# Minibinder design against a bacterial NAD(P)-binding domain

The target was a bacterial NAD(P)-binding domain-containing protein, and the sequence used may represent just one domain of it. The site combined a β-strand available for backbone pairing with a neighbouring hydrophobic surface formed by strand and helix side chains.

Target sequence: MNSIGIIGAGNIGRAFATALGRNNIRSTLSNSRGPESLRDLVAGLGPSIEAGTREEAASKDIVFVAVNWSKLPAALNGLPDFGGRIVIDVNNPI

Starting binder, 66 residues: QSPYRINLIYDKEKNRLTFRYKNKVWIYEDGELVEEYYLDGGEPPSPAEERYVKKALTFIAKILQN

This is the structural model for those sequences.
Amino acid sequence: MNSIGIIGAGNIGRAFATALGRNNIRSTLSNSRGPESLRDLVAGLGPSIEAGTREEAASKDIVFVAVNWSKLPAALNGLPDFGGRIVIDVNNPI
Amino acid sequence: QSPYRINLIYDKEKNRLTFRYKNKVWIYEDGELVEEYYLDGGEPPSPAEERYVKKALTFIAKILQN
């Protein structure tokens, strides 16, 4: 079973979390402000989606990095090495 | 071991997910793989990397597009 983490709770991160919740896939959604800031959001996404810290999301088997590239260094600052995990950088084309 | 860093671009109008790892591209529409190809230049994934990554991407695409 693959666990999923999402770093970034903007429009793209929320869209992924919504799709994961619809499919009842266990996932951790995170942002830069902390899990308390996401409480109301995740309550609407179904029981499989939980709010967590960036560190908790980064510990999962598959990690979506759903932040603008300008915010990427700050979003990943202090996180451990991802090792051999799948890390998906989500960007819109310019 | 290094992570598998994959770029994903989502085109909402076509419900299209375009994944890239190294010089290999996979395109999914509506949960189905519709195209895959290598870019000109760049390093290709090894066959083992390609199989592993593709399996993960197919799983992800079916979740995100259903």
């Amino acid at each position: 079973m693959n666990s999923i983490g999402i770093i970034g709770a903007g429009n793209i991160g929320r869209a992924f979390a919504t799709a994961l919740g619809r499919n009842n896939i266990r996932s951790t959604l995170s942002n830069s402000r902390g899990p308390e800031s996401l409480r109301d959001l995740v309550a609407g996404l179904g029981p499989s989606i939980e709010a967590g810290t960036r560190e908790e999301a980064a510990s999962k088997d598959i990690v979506f990095v759903a932040v603008n590239w300008s915010k990427l260094p700050a979003a990943l600052n202090g996180l451990p090495d991802f090792g051999g995990r799948i890390v998906i950088d989500v960007n819109n084309p310019i | 071991q290094s992570p598998y860093r994959i770029n994903l671009i989502y085109d909402k109008e076509k419900n299209r997910l375009t994944f890239r790892y190294k010089n290999k591209v996979w395109i999914y529409e509506d949960g189905e793989l519709v195209e895959e190809y290598y870019l000109d230049g760049g390093e290709p994934p090894s066959p083992a990397e390609e199989r592993y990554v593709k399996k993960a991407l197919t799983f992800i695409a079916k979740i995100l597009q259903n």

Every structure here was predicted, and every judgement about binding was drawn from those structures without any measurement.

In the starting design, Y4, I6 and L8 of the binder's first strand formed backbone hydrogen bonds with target R85, V87, D89 and N91, and binder R5 made a salt bridge with target D89. The binder's helix covered the hydrophobic surface, from target I86 across I62 and F64 to F16, L20 and I25. Each trial mutated the best design so far, called the reference, and was compared with it.

## The first strand and the adjoining helix

Trial 1 combined P3Y and I9V and was inferior to the starting design by the score. In the binder's opening loop, proline had rested against target F82 and G83, whereas tyrosine met F82 and V87. Strand position 9 only grazed the target with either side chain. Binder R5 lost its contact with target V87, and binder L8 its backbone hydrogen bond to target N91, suggesting that the mutations together disturbed the strand pairing.

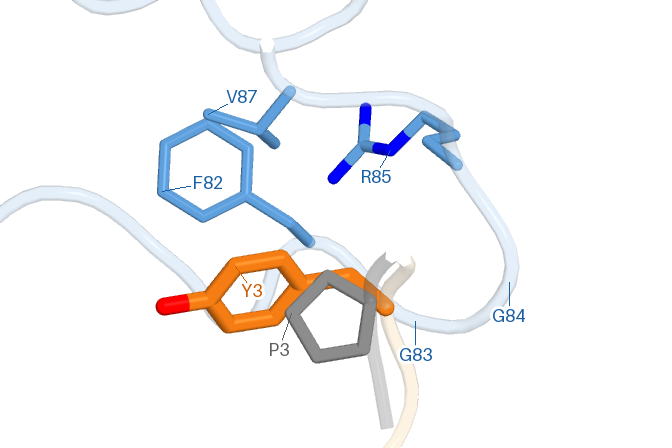
Binder P3Y near target F82, G83 and V87, with the old side chain gray, the new one orange and target residues blue. Each close-up shows one of several predicted models, with close polar atoms joined by dashes; some don't hold up in repeat predictions, and the text doesn't count them.

Trial 2, with S2N and F59L, was far inferior by the score. Loop residue 2 gave up its faint contact with target G83 and G84. In the helix, phenylalanine had brushed target N2, and leucine only brushed N2 and I62. The binder shifted on the target, but such marginal contacts did not explain so large a decline.

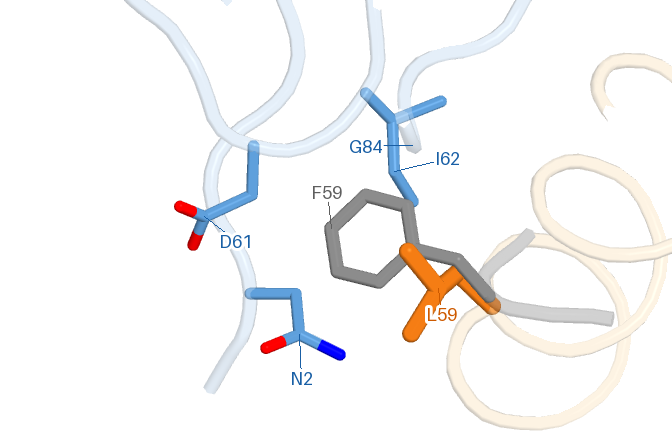
Binder F59L near target N2 and I62, with the old binder laid onto the new pose.

Trial 3 introduced I63V and L64I at the end of the helix, and the score rated it superior. V63 retained contact with target L20 and I25 and a backbone hydrogen bond to target N23, although it no longer nestled against that asparagine. I64 met target F16 and F64, as leucine had. Meanwhile F19, on the binder's second strand, gained contact with target I88. Reshaping these side chains while keeping them hydrophobic may have let the binder settle more closely, though neither mutation was tested alone. Both were carried into the new reference.

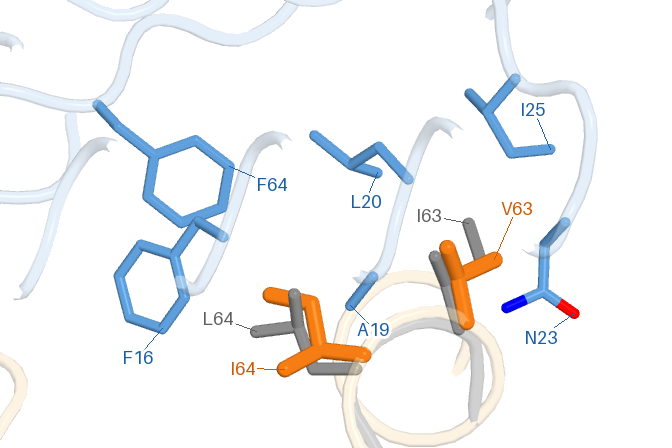
Binder I63V and L64I among target F16, L20, N23, I25 and F64.

Trial 4 paired L8P with V53E and proved inferior by the score. L8 had lain against target F16, I88 and V90 while hydrogen bonding to the backbone of D89 and N91. The variant adopted a different pose, with P8 beside target N23 and I25. Helix position 53 went from skimming target I86 to forming a salt bridge with target R22. Proline lacks the amide hydrogen used in strand pairing, which probably contributed to the rearrangement.

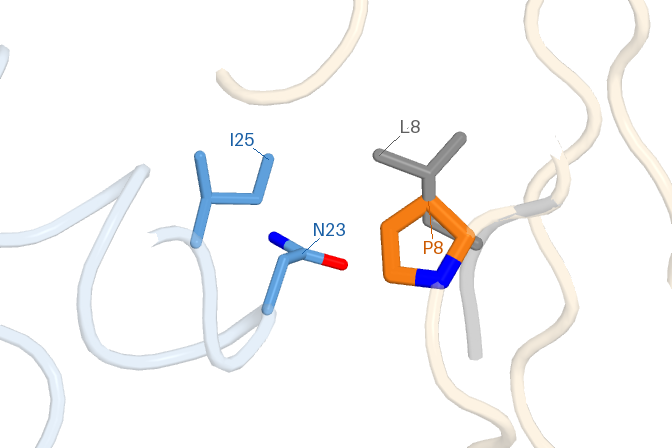
Binder L8P beside target N23 and I25, with the old binder laid onto the new pose.

## The binder's termini and the surface around target I86

In trial 5, I64K and N66L gave a design far inferior by the score. Lysine abandoned isoleucine's contacts with target F16 and F64 and scarcely reached target A19. Terminal residue 66 lost its light touch on target R22 and N23. Binder F59 gained contacts with target N2 and I4, but binder L8 and F19 separated from target F16 and I88, respectively. A charged side chain was probably a poor match for this aromatic patch.

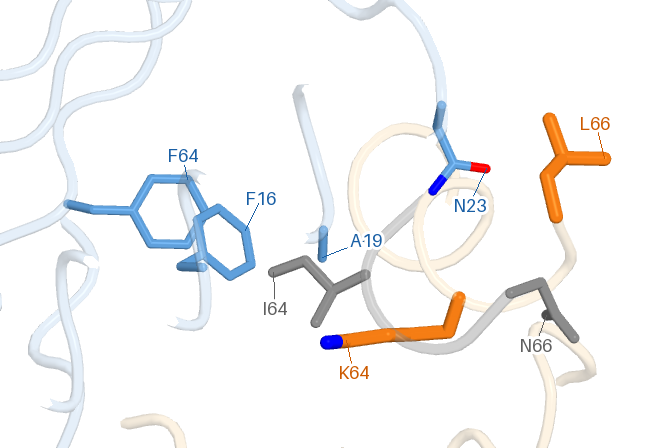
Binder I64K and N66L with target F16, A19, N23 and F64.

Trial 6 tested P3W with I64Y, which the score also placed far inferior to the reference. P3 had contacted target F82, and I64 target F16 and F64, but the variant could not be placed reliably. Either aromatic replacement might have been too bulky, although no dependable contacts were available to confirm this.

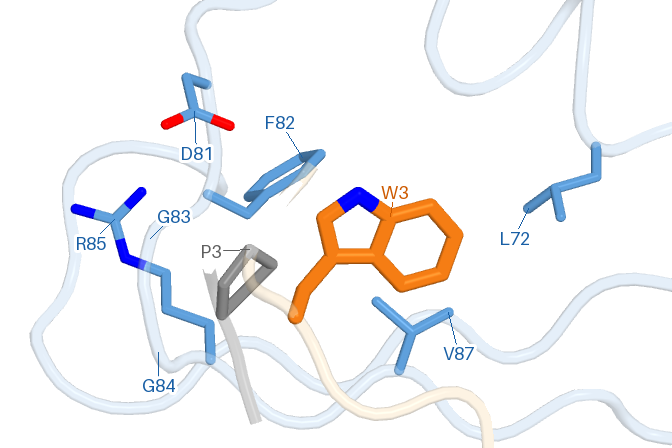
Binder P3W with target D81, F82, G83 and V87.

Trial 7 made Q1W and Y52T; by the score, the result was far inferior. Q1 had sat against target G84, and helix residue Y52 against target M1 and I86. The prediction again yielded no trustworthy arrangement. Threonine would be expected to cover less of that nonpolar surface than tyrosine, but its effect could not be separated from that of the terminal tryptophan.

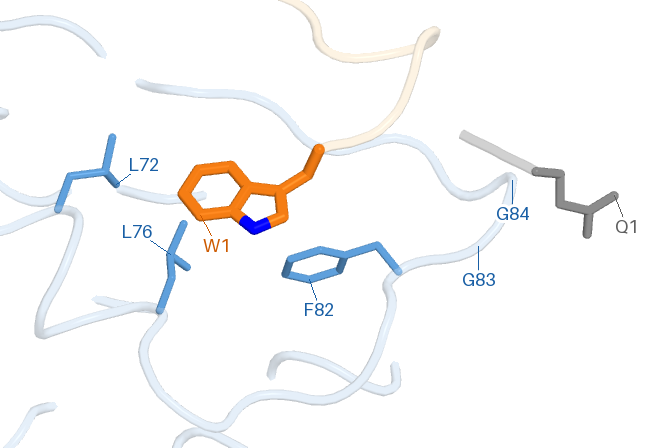
Binder Q1W near target F82, G83 and G84, with the variant laid onto the earlier design's pose.

Trial 8 changed the helix with Y52H and A56F and was inferior by the score. Both original residues had contacted target M1 and I86. Histidine kept only a slight contact with I86, while phenylalanine reached target N2, I62 and I86. Binder F19 also lost target I88. The added reach at position 56 apparently did not compensate for the packing lost around it.

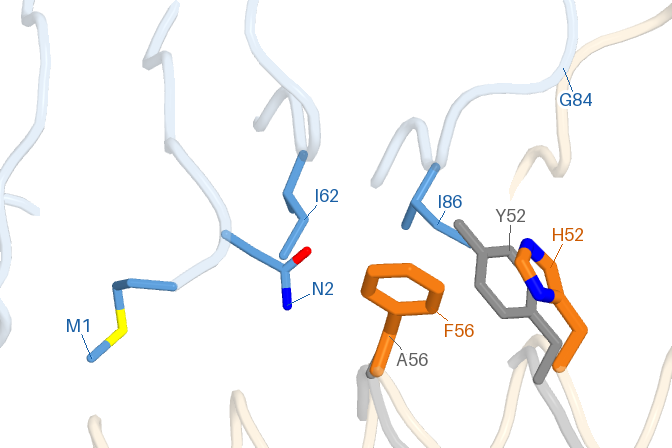
Binder A56F and Y52H near target M1, N2, I62 and I86.

The S2K and Y4R design of trial 9 was far inferior by the score. Position 2 remained at the fringe of target G83 and G84. Arginine preserved tyrosine's backbone pairing with target R85 and V87 and its contact with I86, but replaced packing against G84 with a hydrogen bond to that residue's backbone. Binder V63 gained contact with target N23, while binder I6, L8 and F19 lost target I86, F16 and I88, respectively. The aromatic ring may therefore have helped seat the wider hydrophobic interface.

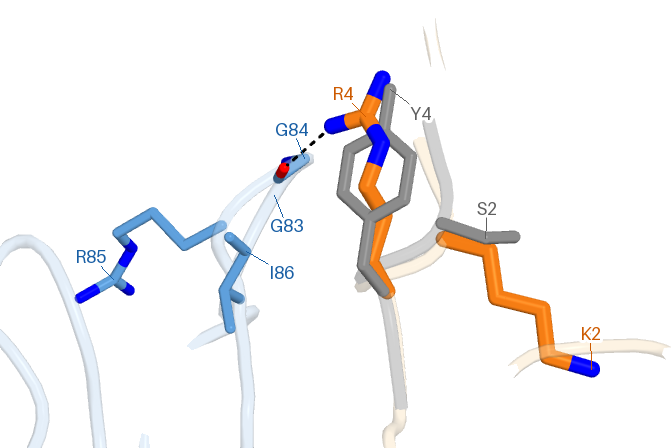
Binder Y4R and S2K beside target G83, G84, R85 and I86.

## The patch around target I62 and the middle of the strand

Trial 10 made the single mutation F59W, which was superior by the score. In the reference, this helix residue had rested on target I62. Tryptophan kept that contact and extended to target M1 and I4, although binder I60 lost contact with target I88. The larger indole ring probably covered nonpolar surface that phenylalanine had left open. W59 joined V63 and I64 in the reference.

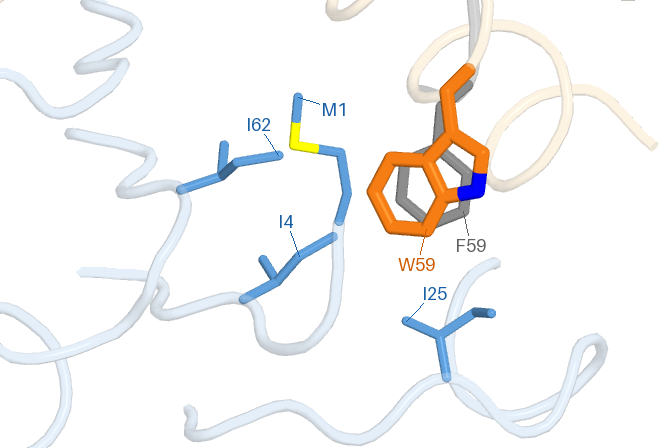
Binder F59W among target M1, I4, I25 and I62.

Trial 11, carrying I6Y and Y10M, came out far inferior by the score. I6 had contacted target I86 and I88 and paired with the backbone of V87 and D89. Y10 had lain against target F16 and made a backbone hydrogen bond to target N92. The variant's placement was too uncertain to interpret. Crowding at position 6 and loss of the ring at position 10 were both plausible causes.

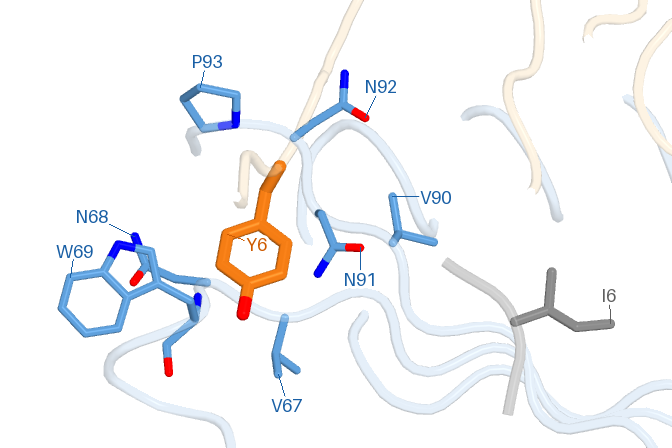
Binder I6Y with target W69, V90, N91 and P93, the variant being laid onto the earlier design's pose.

Trial 12 combined I6V with W59E and was likewise far inferior by the score. No reliable pose emerged. Valine shortened the side chain that had met target I86 and I88, and glutamate put a charge where tryptophan had covered target M1, I4 and I62. The cost of burying a carboxylate offered a likely explanation, though the trial did not isolate it.

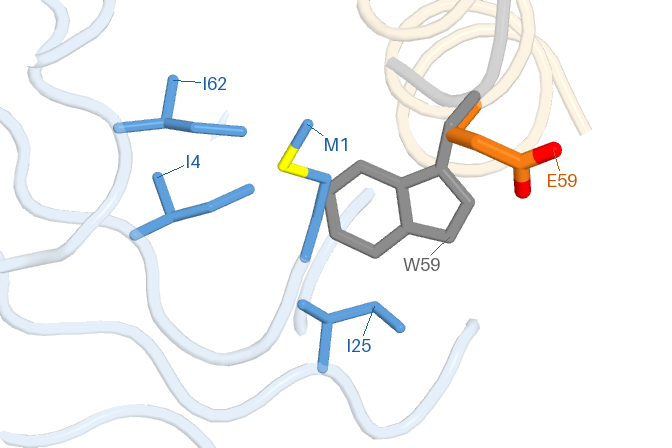
Binder W59E near target M1, I4, I25 and I62, with the variant laid onto the earlier design's pose.

## The paired strands and the surface around target I88

In trial 13, L8A and L17M produced a design superior by the score. Alanine gave up leucine's contacts with target F16, F64 and I88, but still touched V90 and paired with D89 and N91. On the second strand, methionine preserved the contact of position 17 with target F16. Binder I9 gained contacts with target N91 and P93, and binder Y10 exchanged its hydrogen bond to target N92 for backbone pairing with N91. Binder I6 and N7 lost contact with target I86 and N91, respectively. The two mutations together may have allowed the far end of the strand to lie closer and extend the pairing. Both entered the reference.

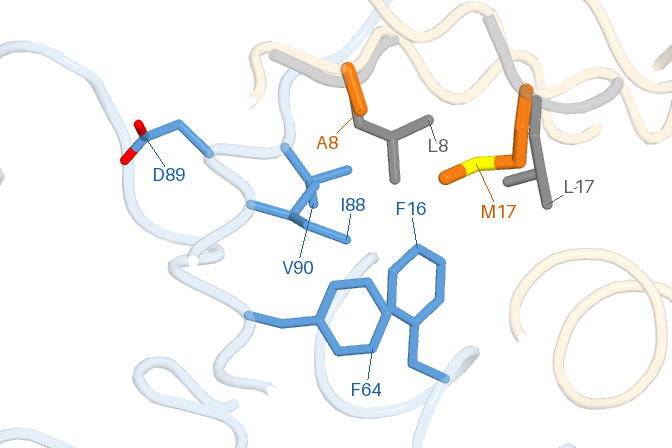
Binder L8A and L17M near target F16, F64, I88, D89 and V90.

Trial 14 introduced Y4Q and I9T, and the score judged it far inferior. Like arginine earlier, glutamine kept the backbone pairing and the contact with target I86 while trading packing against target G84 for a hydrogen bond. Threonine only grazed target N91, where isoleucine had engaged both N91 and P93. Binder Y10 lost target F16 and its pairing with N91, and binder D11 lost target P93, although binder V63 gained contact with target N23. The polar replacements seemed to loosen the strand, particularly at its far end.

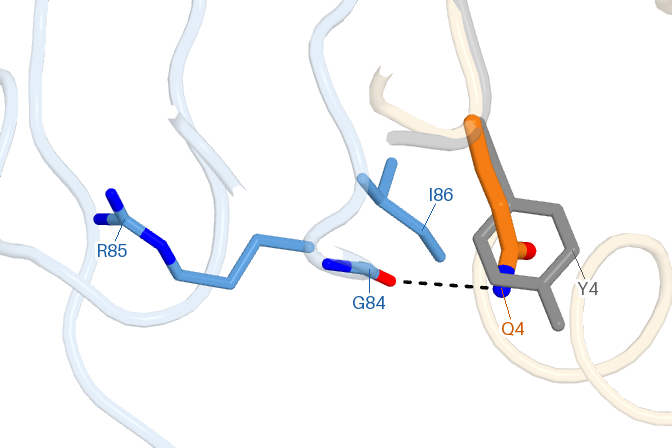
Binder Y4Q beside target G84, R85 and I86.

With P3V and A8V, trial 15 was far inferior by the score. V3 merely skimmed the target loop from F82 to G84, where proline had leaned on F82. V8 reached target I88 but lost alanine's contact with V90 and its backbone hydrogen bonds to D89 and N91. Binder Y4, R5 and I9 also lost packing against target G84, V87 and N91, respectively. Size alone was an unlikely cause, because the larger leucine had supported pairing at position 8. Valine's branching near the backbone, or the loss of the rigid proline, may have displaced the strand.

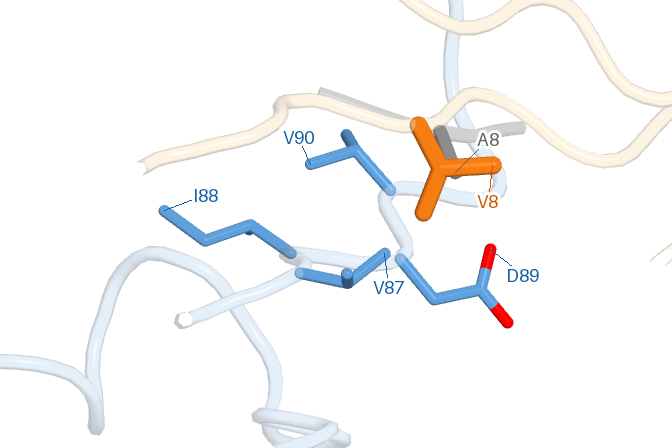
Binder A8V beside target V87, I88, D89 and V90.

Trial 16 tested I60V alone and was roughly level with the reference by the score. Valine maintained this helix position's contacts with target I62 and F64 and added target I88. The site appeared to accept either branched hydrophobic residue, with no evident benefit from the extra contact. The reference kept I60.

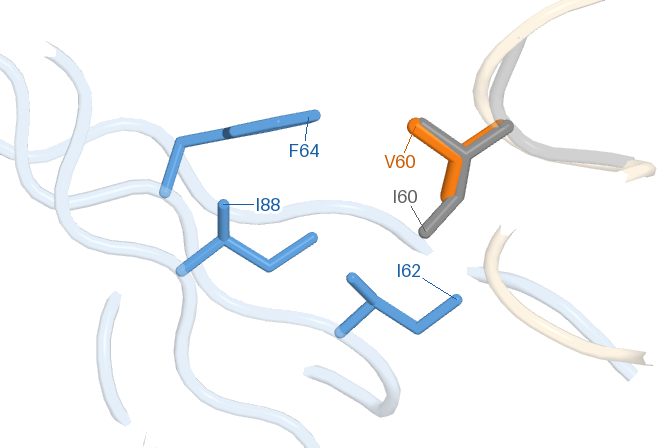
Binder I60V among target I62, F64 and I88.

Trial 17 joined Y4P to I64M, giving a design far inferior by the score. Proline retained backbone pairing with target V87 but lost the bond to R85, consistent with its missing amide hydrogen, along with tyrosine's contacts with target G84 and I86. Methionine met target F16 and A19, whereas isoleucine had met F16, L20 and F64. Binder I60 gained target I88, but binder A8 lost its hydrogen bond to target N91, I9 its contact with N91, and Y10 its contact with target F16. Both strand and helix seemed less well seated.

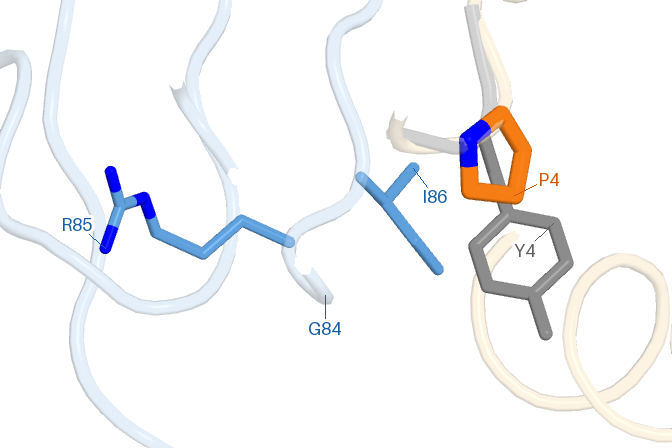
Binder Y4P beside target G84, R85 and I86.

## The whole interface

The best design was that of trial 13, carrying L8A, L17M, F59W, I63V and L64I. It was far superior to the starting design by the score, and its interface was predicted with confidence.

Final binder: QSPYRINAIYDKEKNRMTFRYKNKVWIYEDGELVEEYYLDGGEPPSPAEERYVKKALTWIAKVIQN

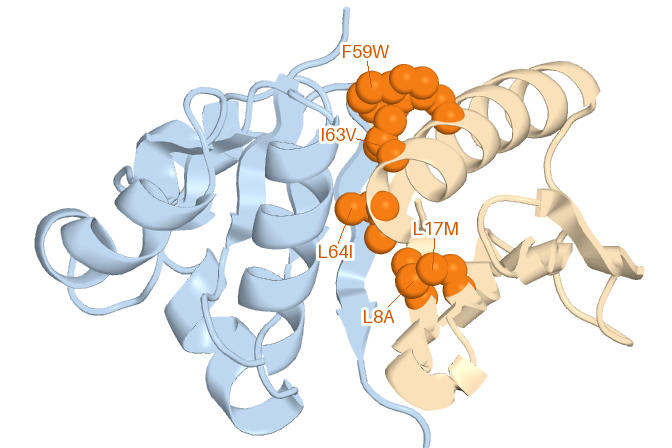
The final complex, with the target pale blue, the binder pale orange and side chains that differ from the start shown as orange spheres.

The predictions favored a binder strand paired along target R85 to N91 through binder positions 4, 6, 8 and 10. The preferred side chains were tyrosine at 4 against target G84 and I86, isoleucine at 6 against target I88, and isoleucine at 9 against target N91 and P93. A small alanine at 8 was favored in combination with methionine at 17, which joined binder Y10 on target F16. The best design also kept P3 against target F82 and the salt bridge from R5 to target D89.

On the helix, the predictions favored hydrophobic coverage: tyrosine at 52 over target I86, tryptophan at 59 over target I4 and I62, isoleucine or valine at 60 over target I62 and F64, and V63 with I64 over target F16, L20, I25 and F64. Only F59W was shown to help on its own.

The warnings all came from paired mutations and were therefore less certain for any one position. The predictions disfavored designs with proline in the pairing strand, polar replacements for Y4, valine at 8, charge at 59 or 64, or aromatic bulk at 3, 6, 56 or 64.